Q: The target is a VOC family protein from Actinomycetota: MTQPSSLRTFLWFNNNLDEALAFYAELFGPGLTVHSSSRPEPDGKLMTAEFSIYGHQLIGMGWPGGPTFNPSISLSIACDGQEETDRLWDAITRDGQEGQCGWCVDAFGVSWQVSPIQMNEHLGNTDPSKSAYAWQAMREMKKIVIRDLYI

The starting binder is: SLRGTKAGKKLAQKYYDQIKDDGATMADIVEVIKLILKNSDYFTKKDVEKFMLALKEKWEKFLETKTDSEEDKKNKQEFYKVMPLLAQFLLSLN

A: All structures and verdicts on binding here are computed from a modelled interface, not measured.

Q: What does the binder substitution E49R do?

A: It lowers predicted affinity. E49, on binder helix 3, hydrogen-bonds to target S38 and rests against target P40. Arginine keeps the proline contact but loses the bond, and binder W59 also loses its bond to the backbone of target P64. The longer, oppositely charged side chain seems less suited to this spot. The start remains the incumbent, the best design so far.

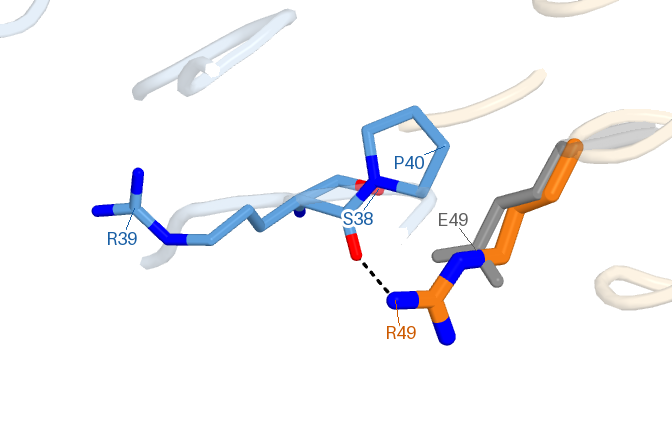
E49R beside target S38, R39 and P40, with the old side chain gray, the new one orange and target residues blue. The close-ups each come from a single predicted structure, whose polar contacts are dashed; the text counts only contacts that most of the models share.

Q: What about K45D together with A87R?

A: That mutant is expected to be a far weaker binder. K45 on helix 3 only grazes target S37, while A87 on helix 4 sits against target F10 and M61. The mutant cannot be placed reliably, so its contacts are unknown. A large charged residue probably fits poorly against that nonpolar pair, but neither substitution is tested alone.

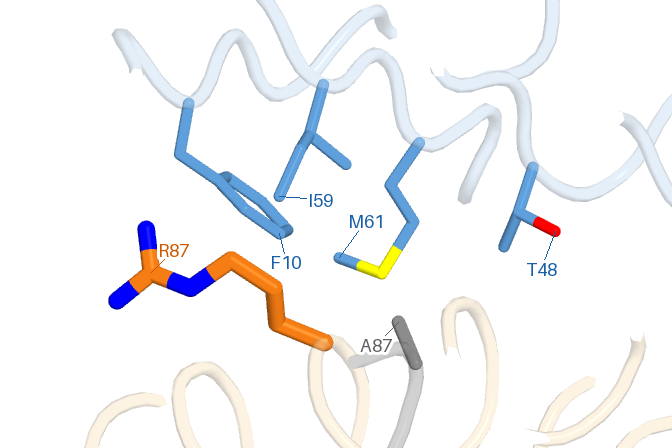
A87R, with the mutant laid onto the earlier design's pose, near target F10, T48, I59 and M61.

Q: How does L55S compare with the start?

A: Predicted affinity is about the same, so it is not kept. Leucine and serine at this helix 3 position both touch target W63. Binder F79 and M83 lose contact with target W12, and M83 with target M61, apparently at little cost.

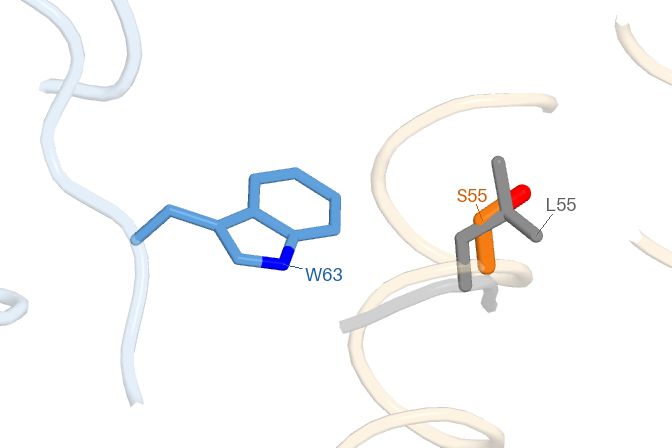
L55S next to target W63.

Q: And its neighbour, K56M?

A: The predicted effect is neutral, and lysine stays. K56 hydrogen-bonds to target N15 and lies along target W63 and P64. Methionine gives up the bond but keeps both other contacts, which suggests that a long, flexible chain can do much of lysine's job without its charge.

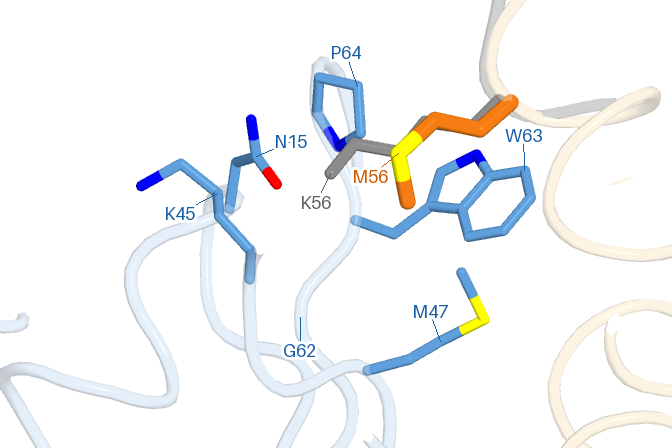
K56M among target N15, K45, M47, G62, W63 and P64.

Q: What happens with M83Q?

A: It is expected to bind about as well as the start, which remains the incumbent. M83 on helix 4 meets target W12, M61 and W63, and glutamine retains the last two. Binder F79 also leaves target W12, while binder N94 gains target S36. A polar side chain of similar length seems tolerable here.

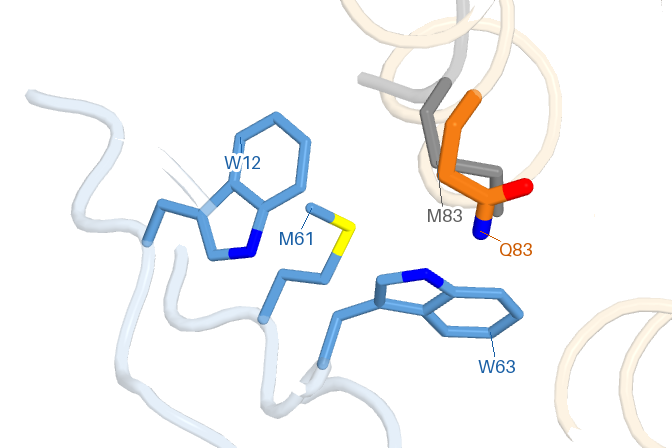
M83Q with target W12, M61 and W63.

Q: What does an aromatic ring do in M52Y?

A: It leaves predicted affinity essentially unchanged and is not adopted. M52 on helix 3 touches target M47. Tyrosine additionally reaches target M61 and W63 and hydrogen-bonds to the backbone of target G62, but binder L55 loses its contact with W63. A richer set of contacts need not mean better predicted binding.

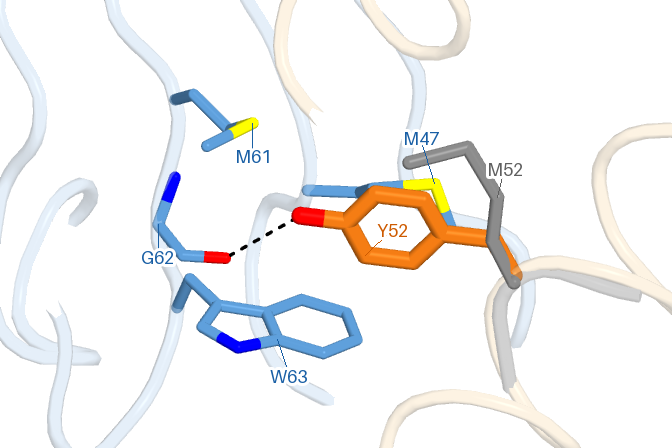
M52Y with target M47, M61, G62 and W63.

Q: How do P84W and L90H fare together?

A: They are predicted to impair binding severely. Both sit on helix 4, with P84 against target F10 and W12, and L90 against target S38. No dependable arrangement of the complex emerges. Tryptophan may crowd the target's aromatic rings where compact proline fits, though the histidine could also be responsible.

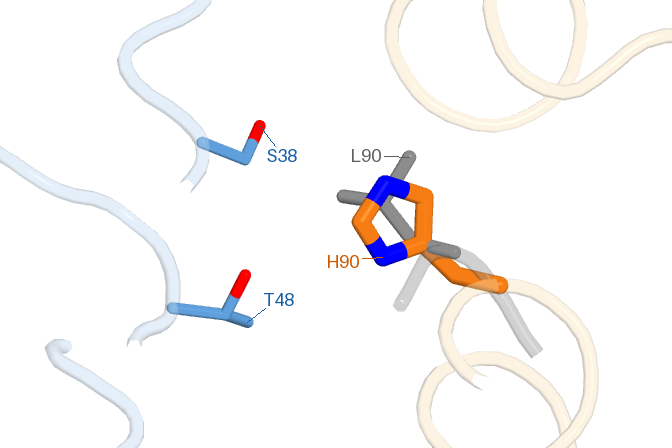
L90H near target S38 and T48.

Q: What about L85K?

A: This mutant is a better predicted binder and becomes the incumbent. Neither leucine nor lysine at this helix 4 position makes lasting contact with the target. Elsewhere, binder L91 gains target S36 and S37, while binder W59 loses its backbone bond to target P64 and binder M83 leaves target W12. The effect may be indirect; the contacts do not clearly explain it.

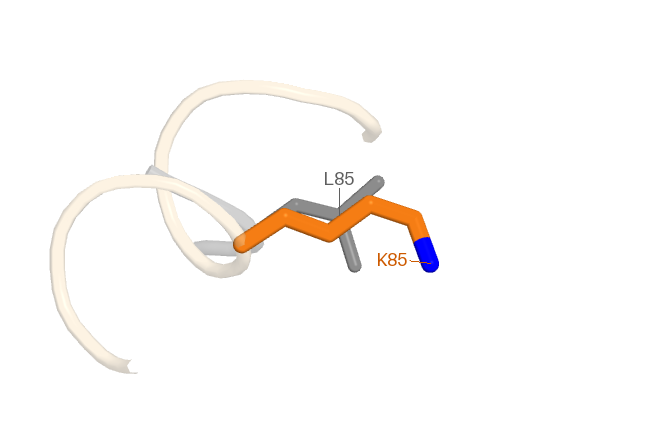
L85K, with no target residue close enough to draw.

Q: With K85 in place, what does D41E do?

A: Predicted affinity holds level, so aspartate stays. The substitution lengthens an acidic side chain on helix 2, and neither version steadily engages the target. Binder L91 loses its contact with target S36 without evident penalty.

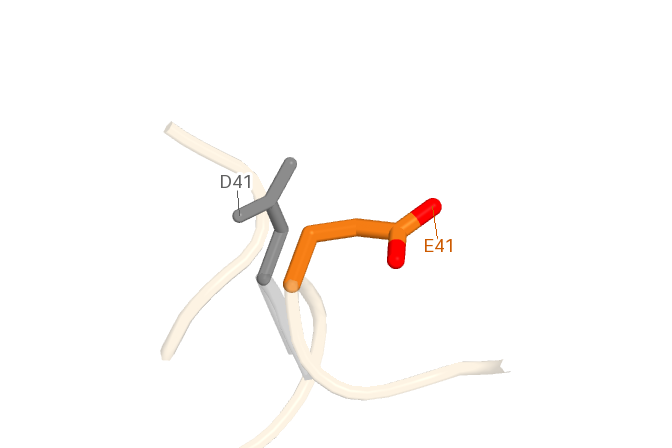
D41E, with no target residue within drawing range.

Q: What if position 49 is nonpolar, as in E49L?

A: The predicted effect is negative. Leucine still leans on target P40 but cannot hydrogen-bond to target S38 as glutamate does. Helix 4 loses contacts too: binder Q88 with target F10, and binder L91 with target S36 and S37. As with arginine, simply touching the proline appears insufficient to replace glutamate.

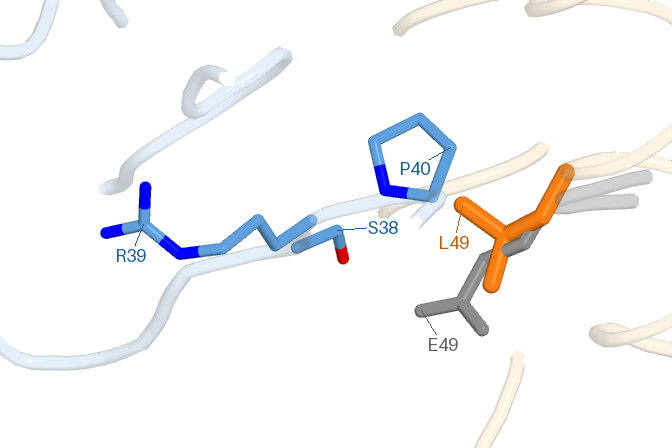
E49L beside target S38, R39 and P40.

Q: How does K56M behave on this incumbent?

A: Again there is no real change in predicted affinity, and it is not carried forward. Methionine loses the bond to target N15, keeps target W63 and P64, and this time also reaches target M47. Nonpolar contact may be offsetting the missing bond.

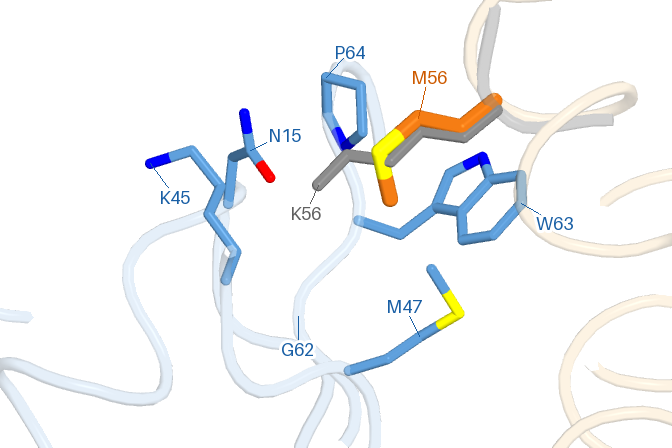
K56M in the K85 background, with target N15, K45, M47, G62, W63 and P64.

Q: And E49I combined with F79W?

A: The pair makes a poorer predicted binder. Isoleucine keeps target P40 but drops the bond to target S38. On helix 4, tryptophan touches target W12 and W63, just as F79 does. Binder Y80 loses its bond to the backbone of target G65, and binder L90 and L91 lose target S38 and S36, respectively. The earlier results at position 49 make E49I a plausible cause, but the share of F79W is unknown.

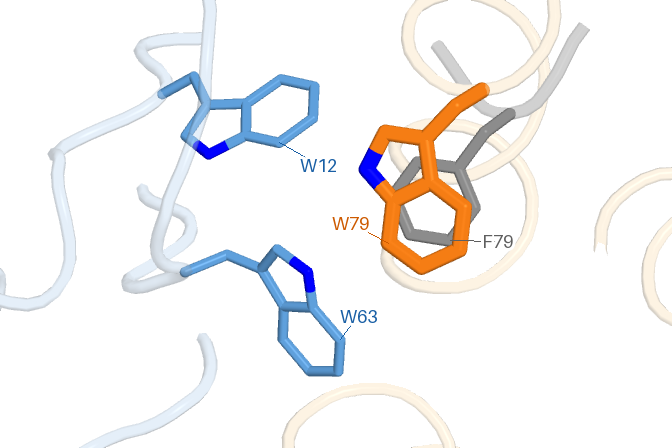
F79W against target W12 and W63.

Q: What about M52I with F79Y?

A: Predicted affinity is higher, and both join K85 in the incumbent. M52 touches target M47 and W63 in the preceding incumbent, and branched isoleucine adds target P40. Tyrosine keeps phenylalanine's contact with target W12 and now hydrogen-bonds to target W63. Binder W59 regains target P64, backbone bond included, and binder P84 reaches target M61.

There are losses too: the bond from binder E49 to target S38, and the contacts of binder Q88 with target I59 and binder L91 with target A49. A snugger nonpolar fit and the added hydroxyl could each help, but their effects cannot be separated.

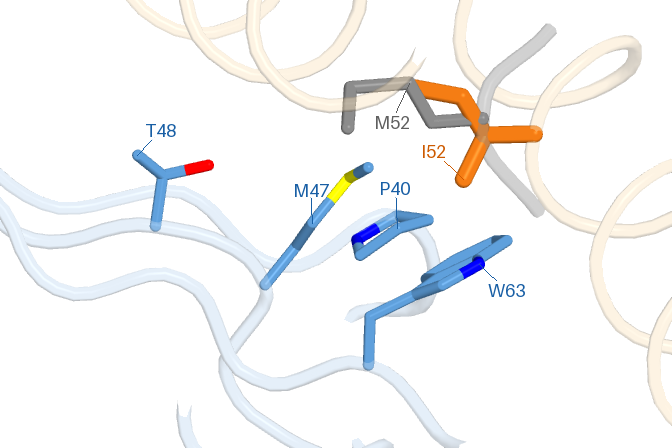
M52I with target P40, M47, T48 and W63.

Q: What does L91T do to that design?

A: It is expected to be a weaker binder. L91, late in helix 4, spreads across target strand residues S36, S37, T48 and E50. The smaller threonine instead hydrogen-bonds to target S38 and T48. Those bonds apparently fail to repay the lost surface coverage, perhaps because polar groups must shed water to form them.

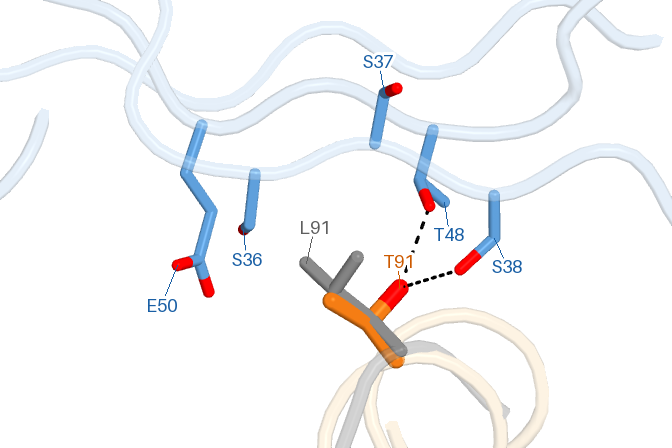
L91T with target S36, S37, S38, T48 and E50.

Q: And F51L?

A: It is predicted to improve binding and is carried into the incumbent. Position 51 lies on helix 3 and has no persistent target contact with either side chain. Leucine might change how the binder's own helices settle together, but the interface contacts offer no explanation.

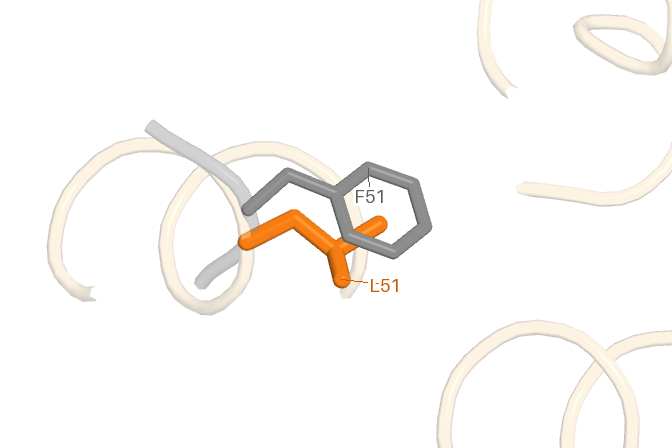
F51L, with no target residue near enough to show.

Q: How does E49F with A87I turn out?

A: Predicted affinity is much lower. In the incumbent, E49 touches target P40, and A87 nestles against target M47 and M61. The mutant's placement is too uncertain to read contacts from. Both mutants that enlarge A87 fare badly, hinting at limited room, although each carries another substitution, and replacing E49 is already unfavourable alone.

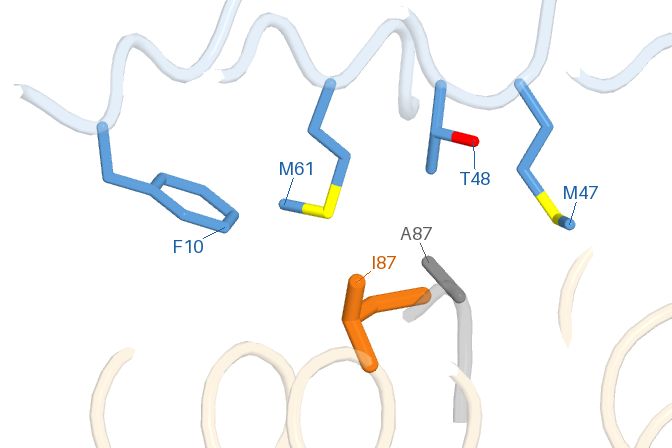
A87I near target F10, M47, T48 and M61.

Q: What about K56L?

A: The predicted effect is strongly negative. Leucine keeps target W63 and P64 and loses the bond to target N15, but methionine loses that bond harmlessly, so this alone is an unlikely cause. Here binder W59 also loses its contact and backbone bond with target P64, and binder I52 leaves target P40. New bonds from binder E49 to target S38 and binder E60 to target N15 do not compensate, nor does binder L53 reaching target M47. Leucine's branching may unsettle its neighbours, though methionine is tested only in earlier backgrounds.

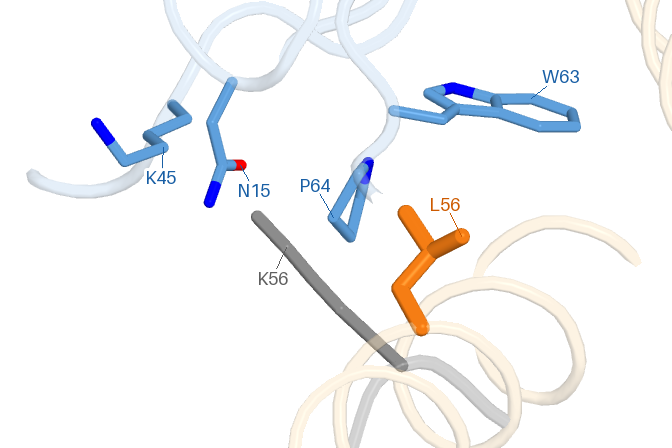
K56L with target N15, K45, W63 and P64.

Q: What happens with L91Y?

A: It is a far poorer predicted binder. Leucine lies against target S36, S37, T48 and E50, whereas the tyrosine mutant has no trustworthy bound position. The ring may be too large for the site. Taken with threonine, this suggests a preference for a medium-sized nonpolar side chain.

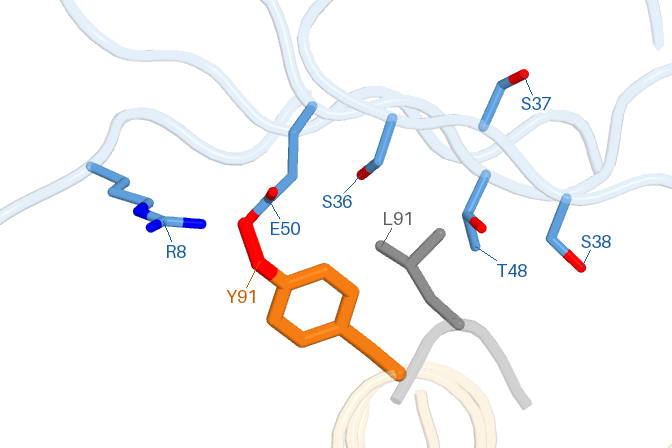
L91Y near target R8, S36, S37, S38, T48 and E50.

Q: Which design comes out best overall?

A: The incumbent carrying F51L, M52I, F79Y and L85K. It is expected to be a far stronger binder than the start, and its interface is modelled with confidence.

Its sequence is: SLRGTKAGKKLAQKYYDQIKDDGATMADIVEVIKLILKNSDYFTKKDVEKLILALKEKWEKFLETKTDSEEDKKNKQEYYKVMPKLAQFLLSLN

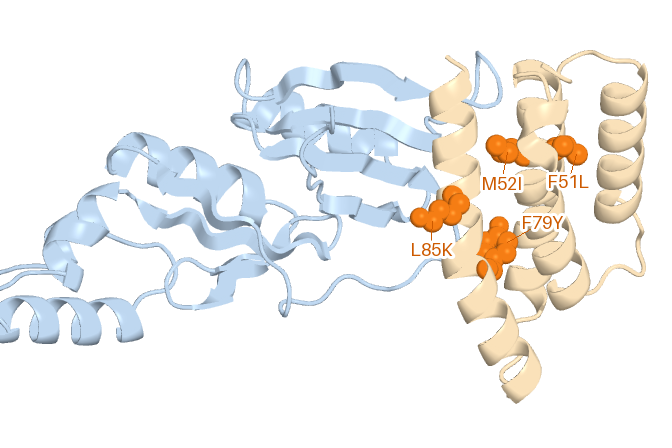
The whole final complex, with the target pale blue, the binder pale orange and side chains that differ from the start as orange spheres.

Q: So what does this target want from a binder?

A: The predictions favour two helices covering the target's nonpolar F10, W12, M47, M61 and W63 and reaching the adjoining loops. On binder helix 3, aliphatic I52 and L53 meet target P40, long, unbranched K56 lies along target W63 and P64, and W59 and L63 hold the P64 loop. On helix 4, tyrosines Y79 and Y80 hydrogen-bond to target W63 and the G65 backbone, respectively. Compact P84 and A87 sit close against the strands, and L90 and L91 cover the region around target S36 to S38. Away from the interface, the predictions prefer leucine at binder position 51 and lysine at 85.

They also favour keeping binder E49, even though its hydrogen bond comes and goes. They disfavour leucine at 56, a small polar or large aromatic residue at 91 and, on the less certain evidence of paired substitutions, extra bulk at 84 or 87.